Q: What surface of the target, a cytochrome c from Pseudomonadota, does this nanobody cover?
Target: MSKLKLEVTALFVLATFTLSHLSPPAALAHKGAMGIVKERMDKFEASEKATKRIKQALSRGDTAVVIAEAEFLVSWARKMEGFFPENSNQPPSEAKDDIWLQWDKFVGAIQSFDNATQALIDDARSEDPRAIGQAFKEMTKSCKSCHRQFRED
Starting nanobody: QVQLVESGGGLVQAGGSLRLSCAASGFTVSTAGVWWYRQAPGKEREWVAAITSYAGSTWYADSVKGRFTISRDNAKNTVYLQMNSLKPEDTAVYYCNVAVKTASGVYRFYWGQGTQVTVSA

Backbone model:
Amino acid sequence: MSKLKLEVTALFVLATFTLSHLSPPAALAHKGAMGIVKERMDKFEASEKATKRIKQALSRGDTAVVIAEAEFLVSWARKMEGFFPENSNQPPSEAKDDIWLQWDKFVGAIQSFDNATQALIDDARSEDPRAIGQAFKEMTKSCKSCHRQFRED
Amino acid sequence: QVQLVESGGGLVQAGGSLRLSCAASGFTVSTAGVWWYRQAPGKEREWVAAITSYAGSTWYADSVKGRFTISRDNAKNTVYLQMNSLKPEDTAVYYCNVAVKTASGVYRFYWGQGTQVTVSA
Repeated sequence: MSKLKLEVTALFVLATFTLSHLSPPAALAHKGAMGIVKERMDKFEASEKATKRIKQALSRGDTAVVIAEAEFLVSWARKMEGFFPENSNQPPSEAKDDIWLQWDKFVGAIQSFDNATQALIDDARSEDPRAIGQAFKEMTKSCKSCHRQFRED
Repeated sequence: QVQLVESGGGLVQAGGSLRLSCAASGFTVSTAGVWWYRQAPGKEREWVAAITSYAGSTWYADSVKGRFTISRDNAKNTVYLQMNSLKPEDTAVYYCNVAVKTASGVYRFYWGQGTQVTVSA
């Protein structure tokens, strides 16, 4: 991390040398944005783990775990927009710049994820395994759709 | 045309309170994500608080959590930052930043001009 990160940072600084006005405030703002970048990356990692736990719970019929993990995902969905302020897309962020260029589509994708996850909660409370399974597929489809538009490979 | 005007800054003693306003024109704050930032002299601009566009969920930097509250008043088309228990390290120019859909359908992020907050020991 340290030496390879330093070399990449130096290359990026040189690449933006003529365009950035050599502004220390921009570089300092990027370091502040690095804090929020780490926070949202940690939240996405937690979301991936929650999604895996939901899948495992589905295979064993444990609807209590499905509901608990999906409630975490809904809570994250409702905060997620606030973790993407302008000028927060520097390495190691995996987000595409398209997020800020197509903000309405990004927020719409978040709302779709929220809605699909809420539907999963509702179906899990009804304890209908077929409905629960279908709702889980729709939730994961919303994750994949957002990642295709807005996440770097 | 989109405009943001911050106001409500000033000089206050440590432990005091201020309420900052970000008055918006040319768009509706009820449909916009809003962030507060601050920048002290010689320091990088730092994120302070956010309120999300649809769910109205709030987020705060750890340094201000429990002391600052972001809110919006849709009738006045204004976002507020209530700052309580102020400390000298809260001294900064405070900016609001808003994501707005323009008439062409392209989103742009707008900044106000800032309002100075000075907290004396």

A: A mostly helical surface with a short loop, mixing charged and aromatic side chains. All structures and outcomes here come from computer prediction, and real binding may differ. Numbering runs sequentially along each chain, not by an antibody scheme.

Q: Every swap is in the binder, and each variant faces the incumbent, the best design so far. Does Phe109 to Leu, in CDR3, bind more tightly or more loosely?

A: Far more loosely, by prediction. Phe109 rests against the target's Glu86, Trp100 and Trp103. With leucine, no reliable pose emerges, which suggests this aromatic patch needs a broad, flat partner.

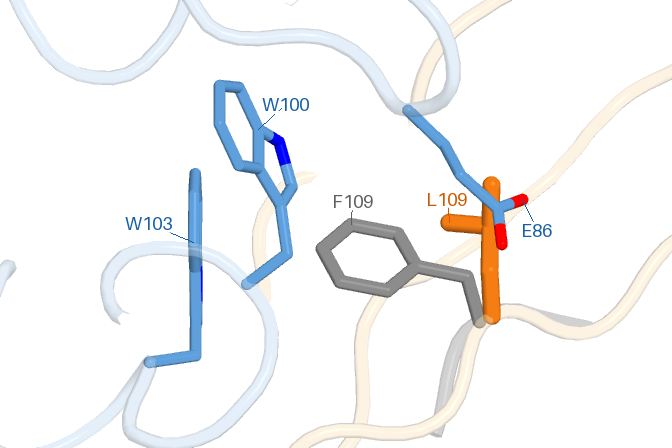
Phe109 to Leu on the incumbent's pose, with the old side chain gray, the new orange, and target Glu86, Trp100 and Trp103 blue. The close-ups each come from a single predicted structure, whose polar contacts are dashed; the discussion ignores those that don't recur across predictions.

Q: True or false: Tyr54 to Asn, in CDR2, weakens binding.

A: True, predicted binding falls sharply. The tyrosine lies against the target's Gln111, and the variant cannot be placed confidently. Asparagine may be too short to cover that helix.

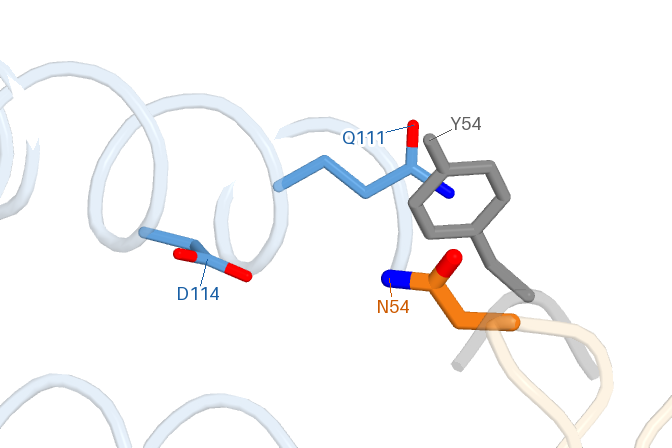
Tyr54 to Asn on the incumbent's pose, near target Gln111 and Asp114.

Q: Is the Phe109 to Lys variant a stronger binder?

A: No, it is modelled as much weaker, with no dependable pose. Lysine could in principle pair with the target's Glu86, but like leucine it offers the tryptophans no ring.

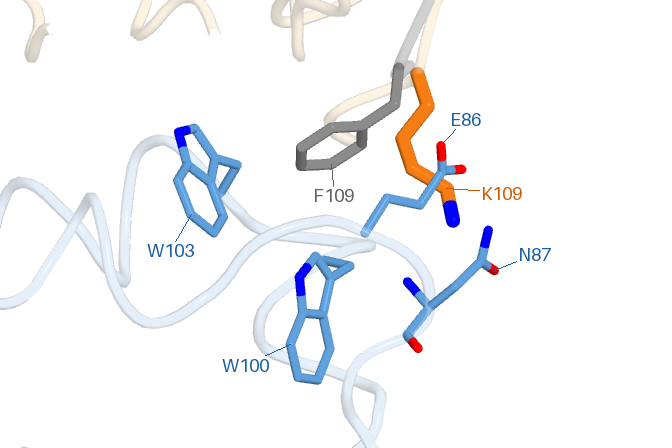
Phe109 to Lys on the incumbent's pose, near target Glu86, Trp100 and Trp103.

Q: What does Ser53 to Arg, in CDR2, do to affinity?

A: It greatly lowers expected affinity. Ser53 hydrogen-bonds to the target's Glu81 through both backbone and side chain. Arginine leaves the pose uncertain, perhaps being too long for that close fit despite its complementary charge.

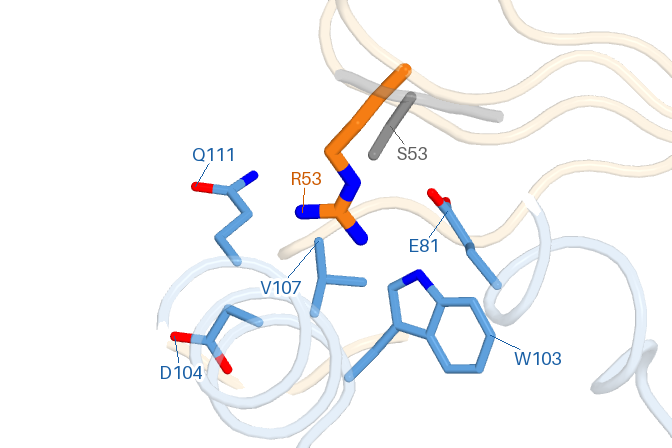
Ser53 to Arg on the incumbent's pose, near target Glu81, Trp103 and Asp104.

Q: Does Thr52 to Ser, next door, reduce affinity?

A: No, predicted affinity holds, and the incumbent stays. Both residues touch the target's Glu81, so threonine's methyl seems dispensable. The binder's Trp47, Ala50 and Trp59 pick up contacts without a clear benefit.

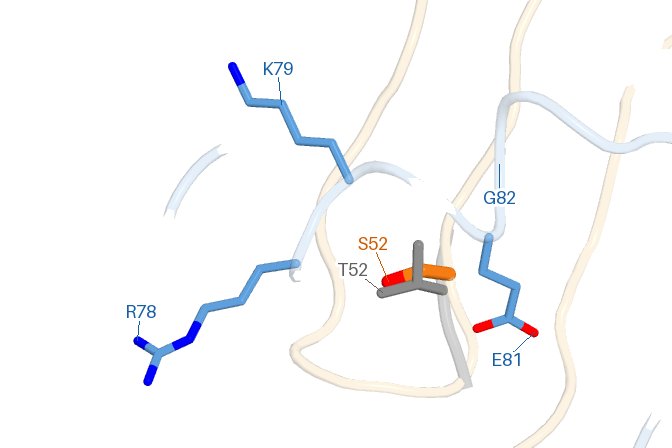
Thr52 to Ser, near target Arg78, Lys79 and Glu81.

Q: Do Tyr54 to Gln and Phe109 to Ile together tighten or loosen binding?

A: They loosen it greatly in the prediction, and no trustworthy pose remains. The rings facing the target's Gln111 and Trp100 both disappear. That fits the earlier single swaps, though the blame cannot be divided.

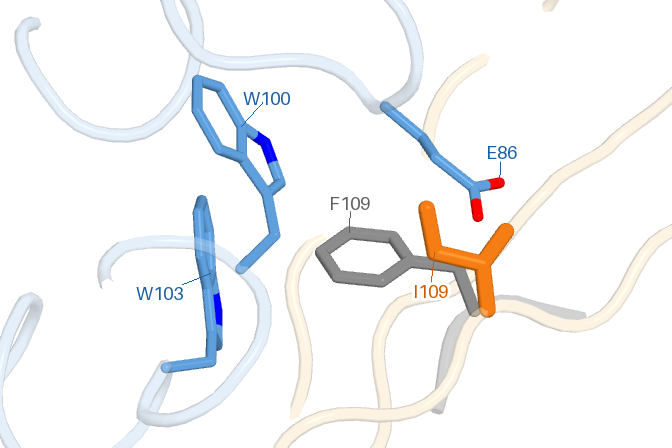
Phe109 to Ile on the incumbent's pose, near target Glu86, Trp100 and Trp103.

Q: True or false: with Ala50 to Leu, in CDR2, the binder falls behind the incumbent.

A: False, it is predicted to bind better and becomes the incumbent. Alanine only grazes the target's Gly82, whereas leucine settles against Gly82 and Phe83, probably filling space beside the glycine. Hydrogen bonds also appear from binder Thr52 to the target's Arg78 backbone and from binder Trp59 to target Glu39.

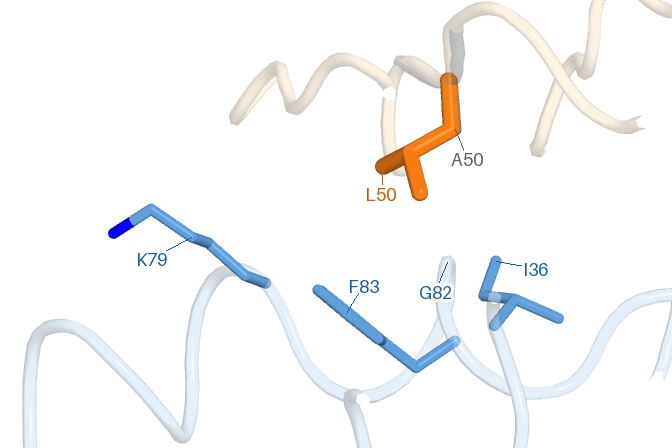
Ala50 to Leu, with the old binder overlaid on the new pose, near target Gly82 and Phe83.

Q: Do Gly33 to Val, in CDR1, and Ser57 to Ala, in CDR2, make a stronger binder?

A: Yes, stronger as modelled, and both carry forward. Valine leans on the target's Glu81, which glycine hardly reaches. Alanine stays against target Arg78 and Lys79 but gives up serine's hydrogen bond to the Arg78 backbone. Elsewhere, binder Tyr54 trades target Ile110 for Glu81 and Asp114, while binder Ala99 and Phe109 slip off target Trp103. Neither swap can take the credit alone.

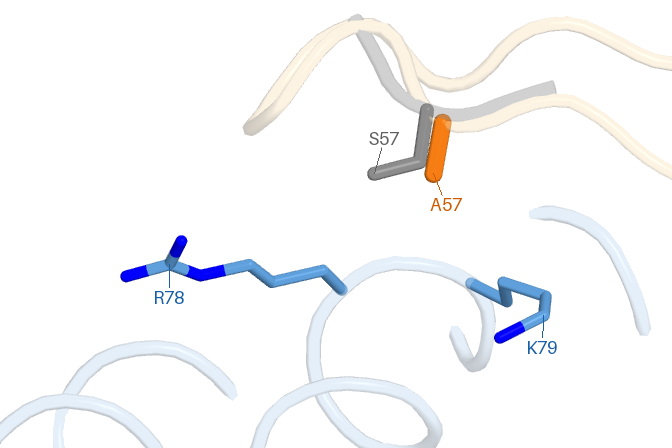
Ser57 to Ala, beside target Arg78 and Lys79.

Q: What does Trp35 to Phe, in CDR1, do to affinity?

A: It lowers computed affinity steeply. Phenylalanine still covers the target's Gly82 and Pro85, but loses Trp103 and, lacking tryptophan's NH, the hydrogen bond to the Gly82 backbone. Binder Tyr107 also leaves target Asp104. A ring alone seems insufficient.

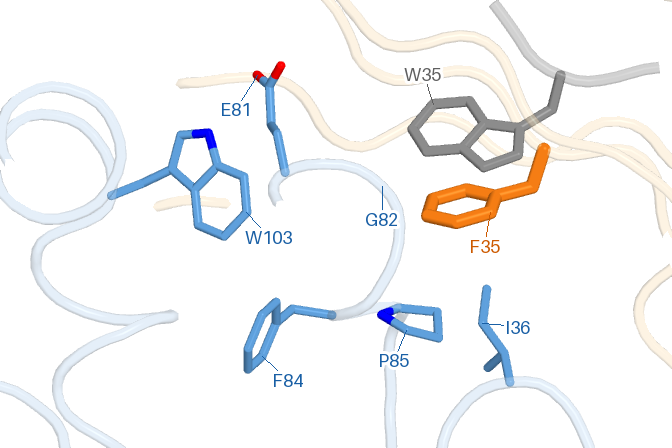
Trp35 to Phe, near target Gly82, Pro85 and Trp103.

Q: Does Trp35 to Gln reduce affinity?

A: Yes, drastically in the prediction, with no convincing pose. Glutamine can donate a hydrogen bond but has no ring to lay over the target's Gly82 and Pro85. The position apparently needs both.

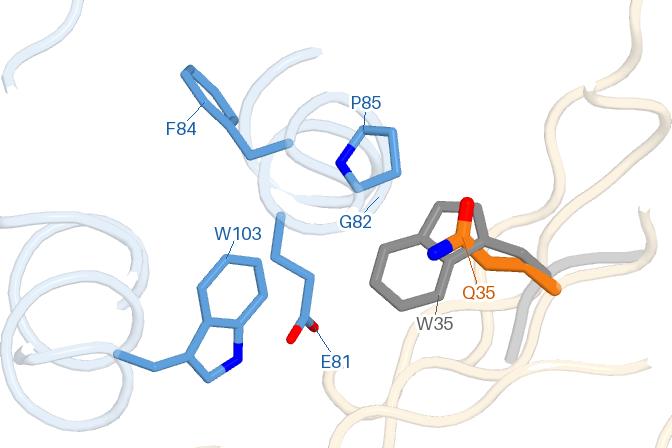
Trp35 to Gln on the incumbent's pose, near target Gly82, Pro85 and Trp103.

Q: Does Ala99 to Leu, in CDR3, bind more tightly or more loosely?

A: More tightly, by prediction, making it the new incumbent. Alanine just brushes the target's Trp103, while leucine presses against it, plausibly burying more nonpolar surface. Binder Tyr54 regains target Ile110 and exchanges its hydrogen bond with Glu81 for one with the Ala77 backbone. Binder Leu50 loses touch with target Phe83.

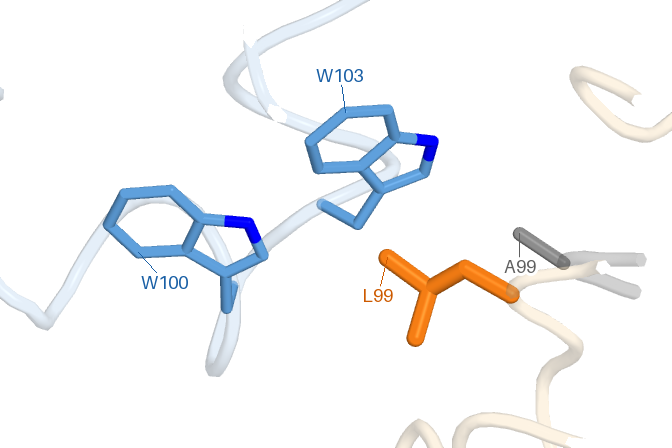
Ala99 to Leu, near target Trp100 and Trp103.

Q: True or false: Thr52 to Ile with Tyr107 to Asn, in CDR3, weakens binding.

A: True, expected binding is far weaker. Isoleucine touches the target's Arg78 and Lys79 but loses Glu81 and the hydrogen bond to the Arg78 backbone. Asparagine replaces tyrosine's contact with target Trp103 and Asp104 with hydrogen bonds to the Trp100 and Leu101 backbone. Binder Glu44 and Tyr54 shed contacts too. Either swap could be responsible.

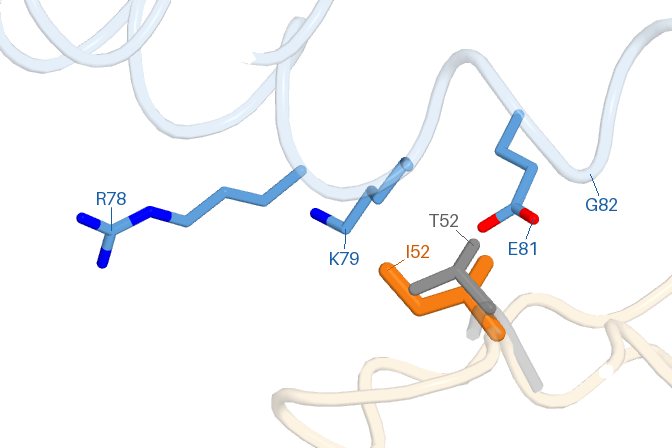
Thr52 to Ile, near target Arg78, Lys79 and Glu81.

Q: Is the variant with Val33 to Lys and Trp59 to Leu, in CDR2, stronger?

A: No, it is predicted to be much weaker, and its placement is uncertain. Lysine may crowd the target's Glu81, where valine sits. Leucine cannot reproduce tryptophan's hydrogen bond to target Glu39 and offers less surface to Lys43, Lys79 and Phe83. Their effects cannot be separated.

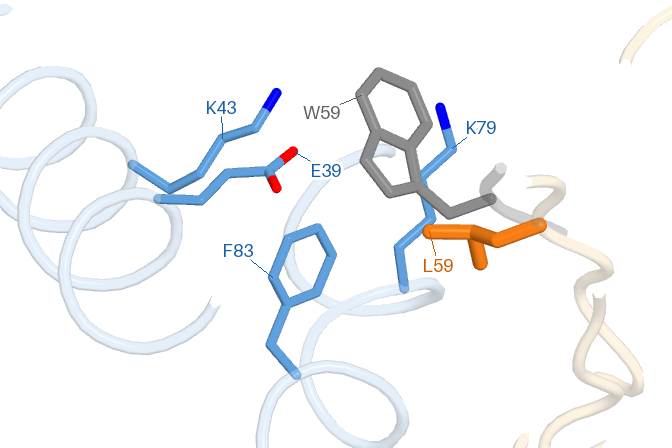
Trp59 to Leu on the incumbent's pose, near target Glu39, Lys43, Lys79 and Phe83.

Q: What do Trp59 to His and Phe109 to Tyr do to affinity?

A: They lower modelled affinity, though not drastically. Histidine keeps the target's Glu39 and Phe83 but loses Lys43 and Lys79. Tyrosine retains phenylalanine's contacts with target Pro85, Glu86 and Trp100, adding hydrogen bonds to Trp100 and the Phe84 and Glu86 backbone. Binder Tyr54 loses its bond to target Ala77. The extra hydrogen bonds bring no net gain, and either swap might be the cause.

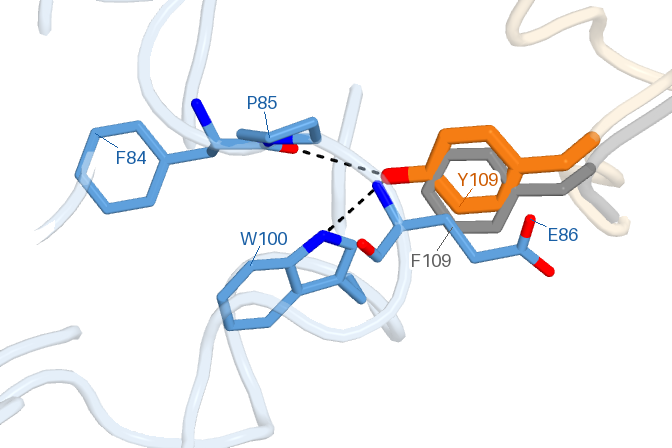
Phe109 to Tyr, near target Phe84, Pro85, Glu86 and Trp100.

Q: Does Tyr107 to Phe reduce affinity?

A: No, predicted affinity is about the same, so the incumbent stays. Either ring lies against the target's Trp103 and Asp104, suggesting the hydroxyl adds little.

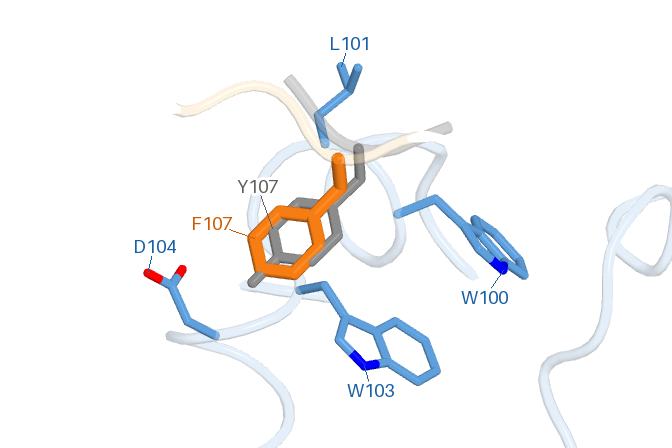
Tyr107 to Phe, near target Trp103 and Asp104.

Q: Which design is best overall?

A: The one carrying Gly33 to Val, Ala50 to Leu, Ser57 to Ala and Ala99 to Leu. It is predicted to bind far better than the start, with a confidently modelled interface.
Final nanobody: QVQLVESGGGLVQAGGSLRLSCAASGFTVSTAVVWWYRQAPGKEREWVALITSYAGATWYADSVKGRFTISRDNAKNTVYLQMNSLKPEDTAVYYCNVLVKTASGVYRFYWGQGTQVTVSA

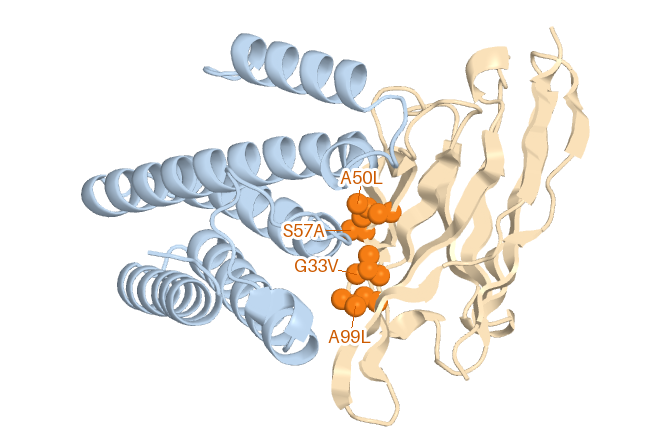
The final complex, with the target pale blue, the binder pale orange and changed side chains as orange spheres.

Q: What does this target want from a binder?

A: The predictions favor a broad aromatic face: binder Trp35 over target Gly82 and Pro85, Tyr54 along Ile110 and Gln111, and Phe109 against Trp100. With less certainty, they favor binder Trp59 by target Glu39 and Phe83, and either tyrosine or phenylalanine at binder position 107, against target Trp103.

Between the rings, they favor leucine at binder positions 50 and 99, filling space by target Gly82 and Trp103, with binder Val33 and Ala57 supported only as a pair. Binder positions 52 and 53 appear to suit small hydroxyl side chains near target Glu81. The predictions argue against giving up the rings, or inserting long, positively charged side chains simply because a glutamate lies nearby.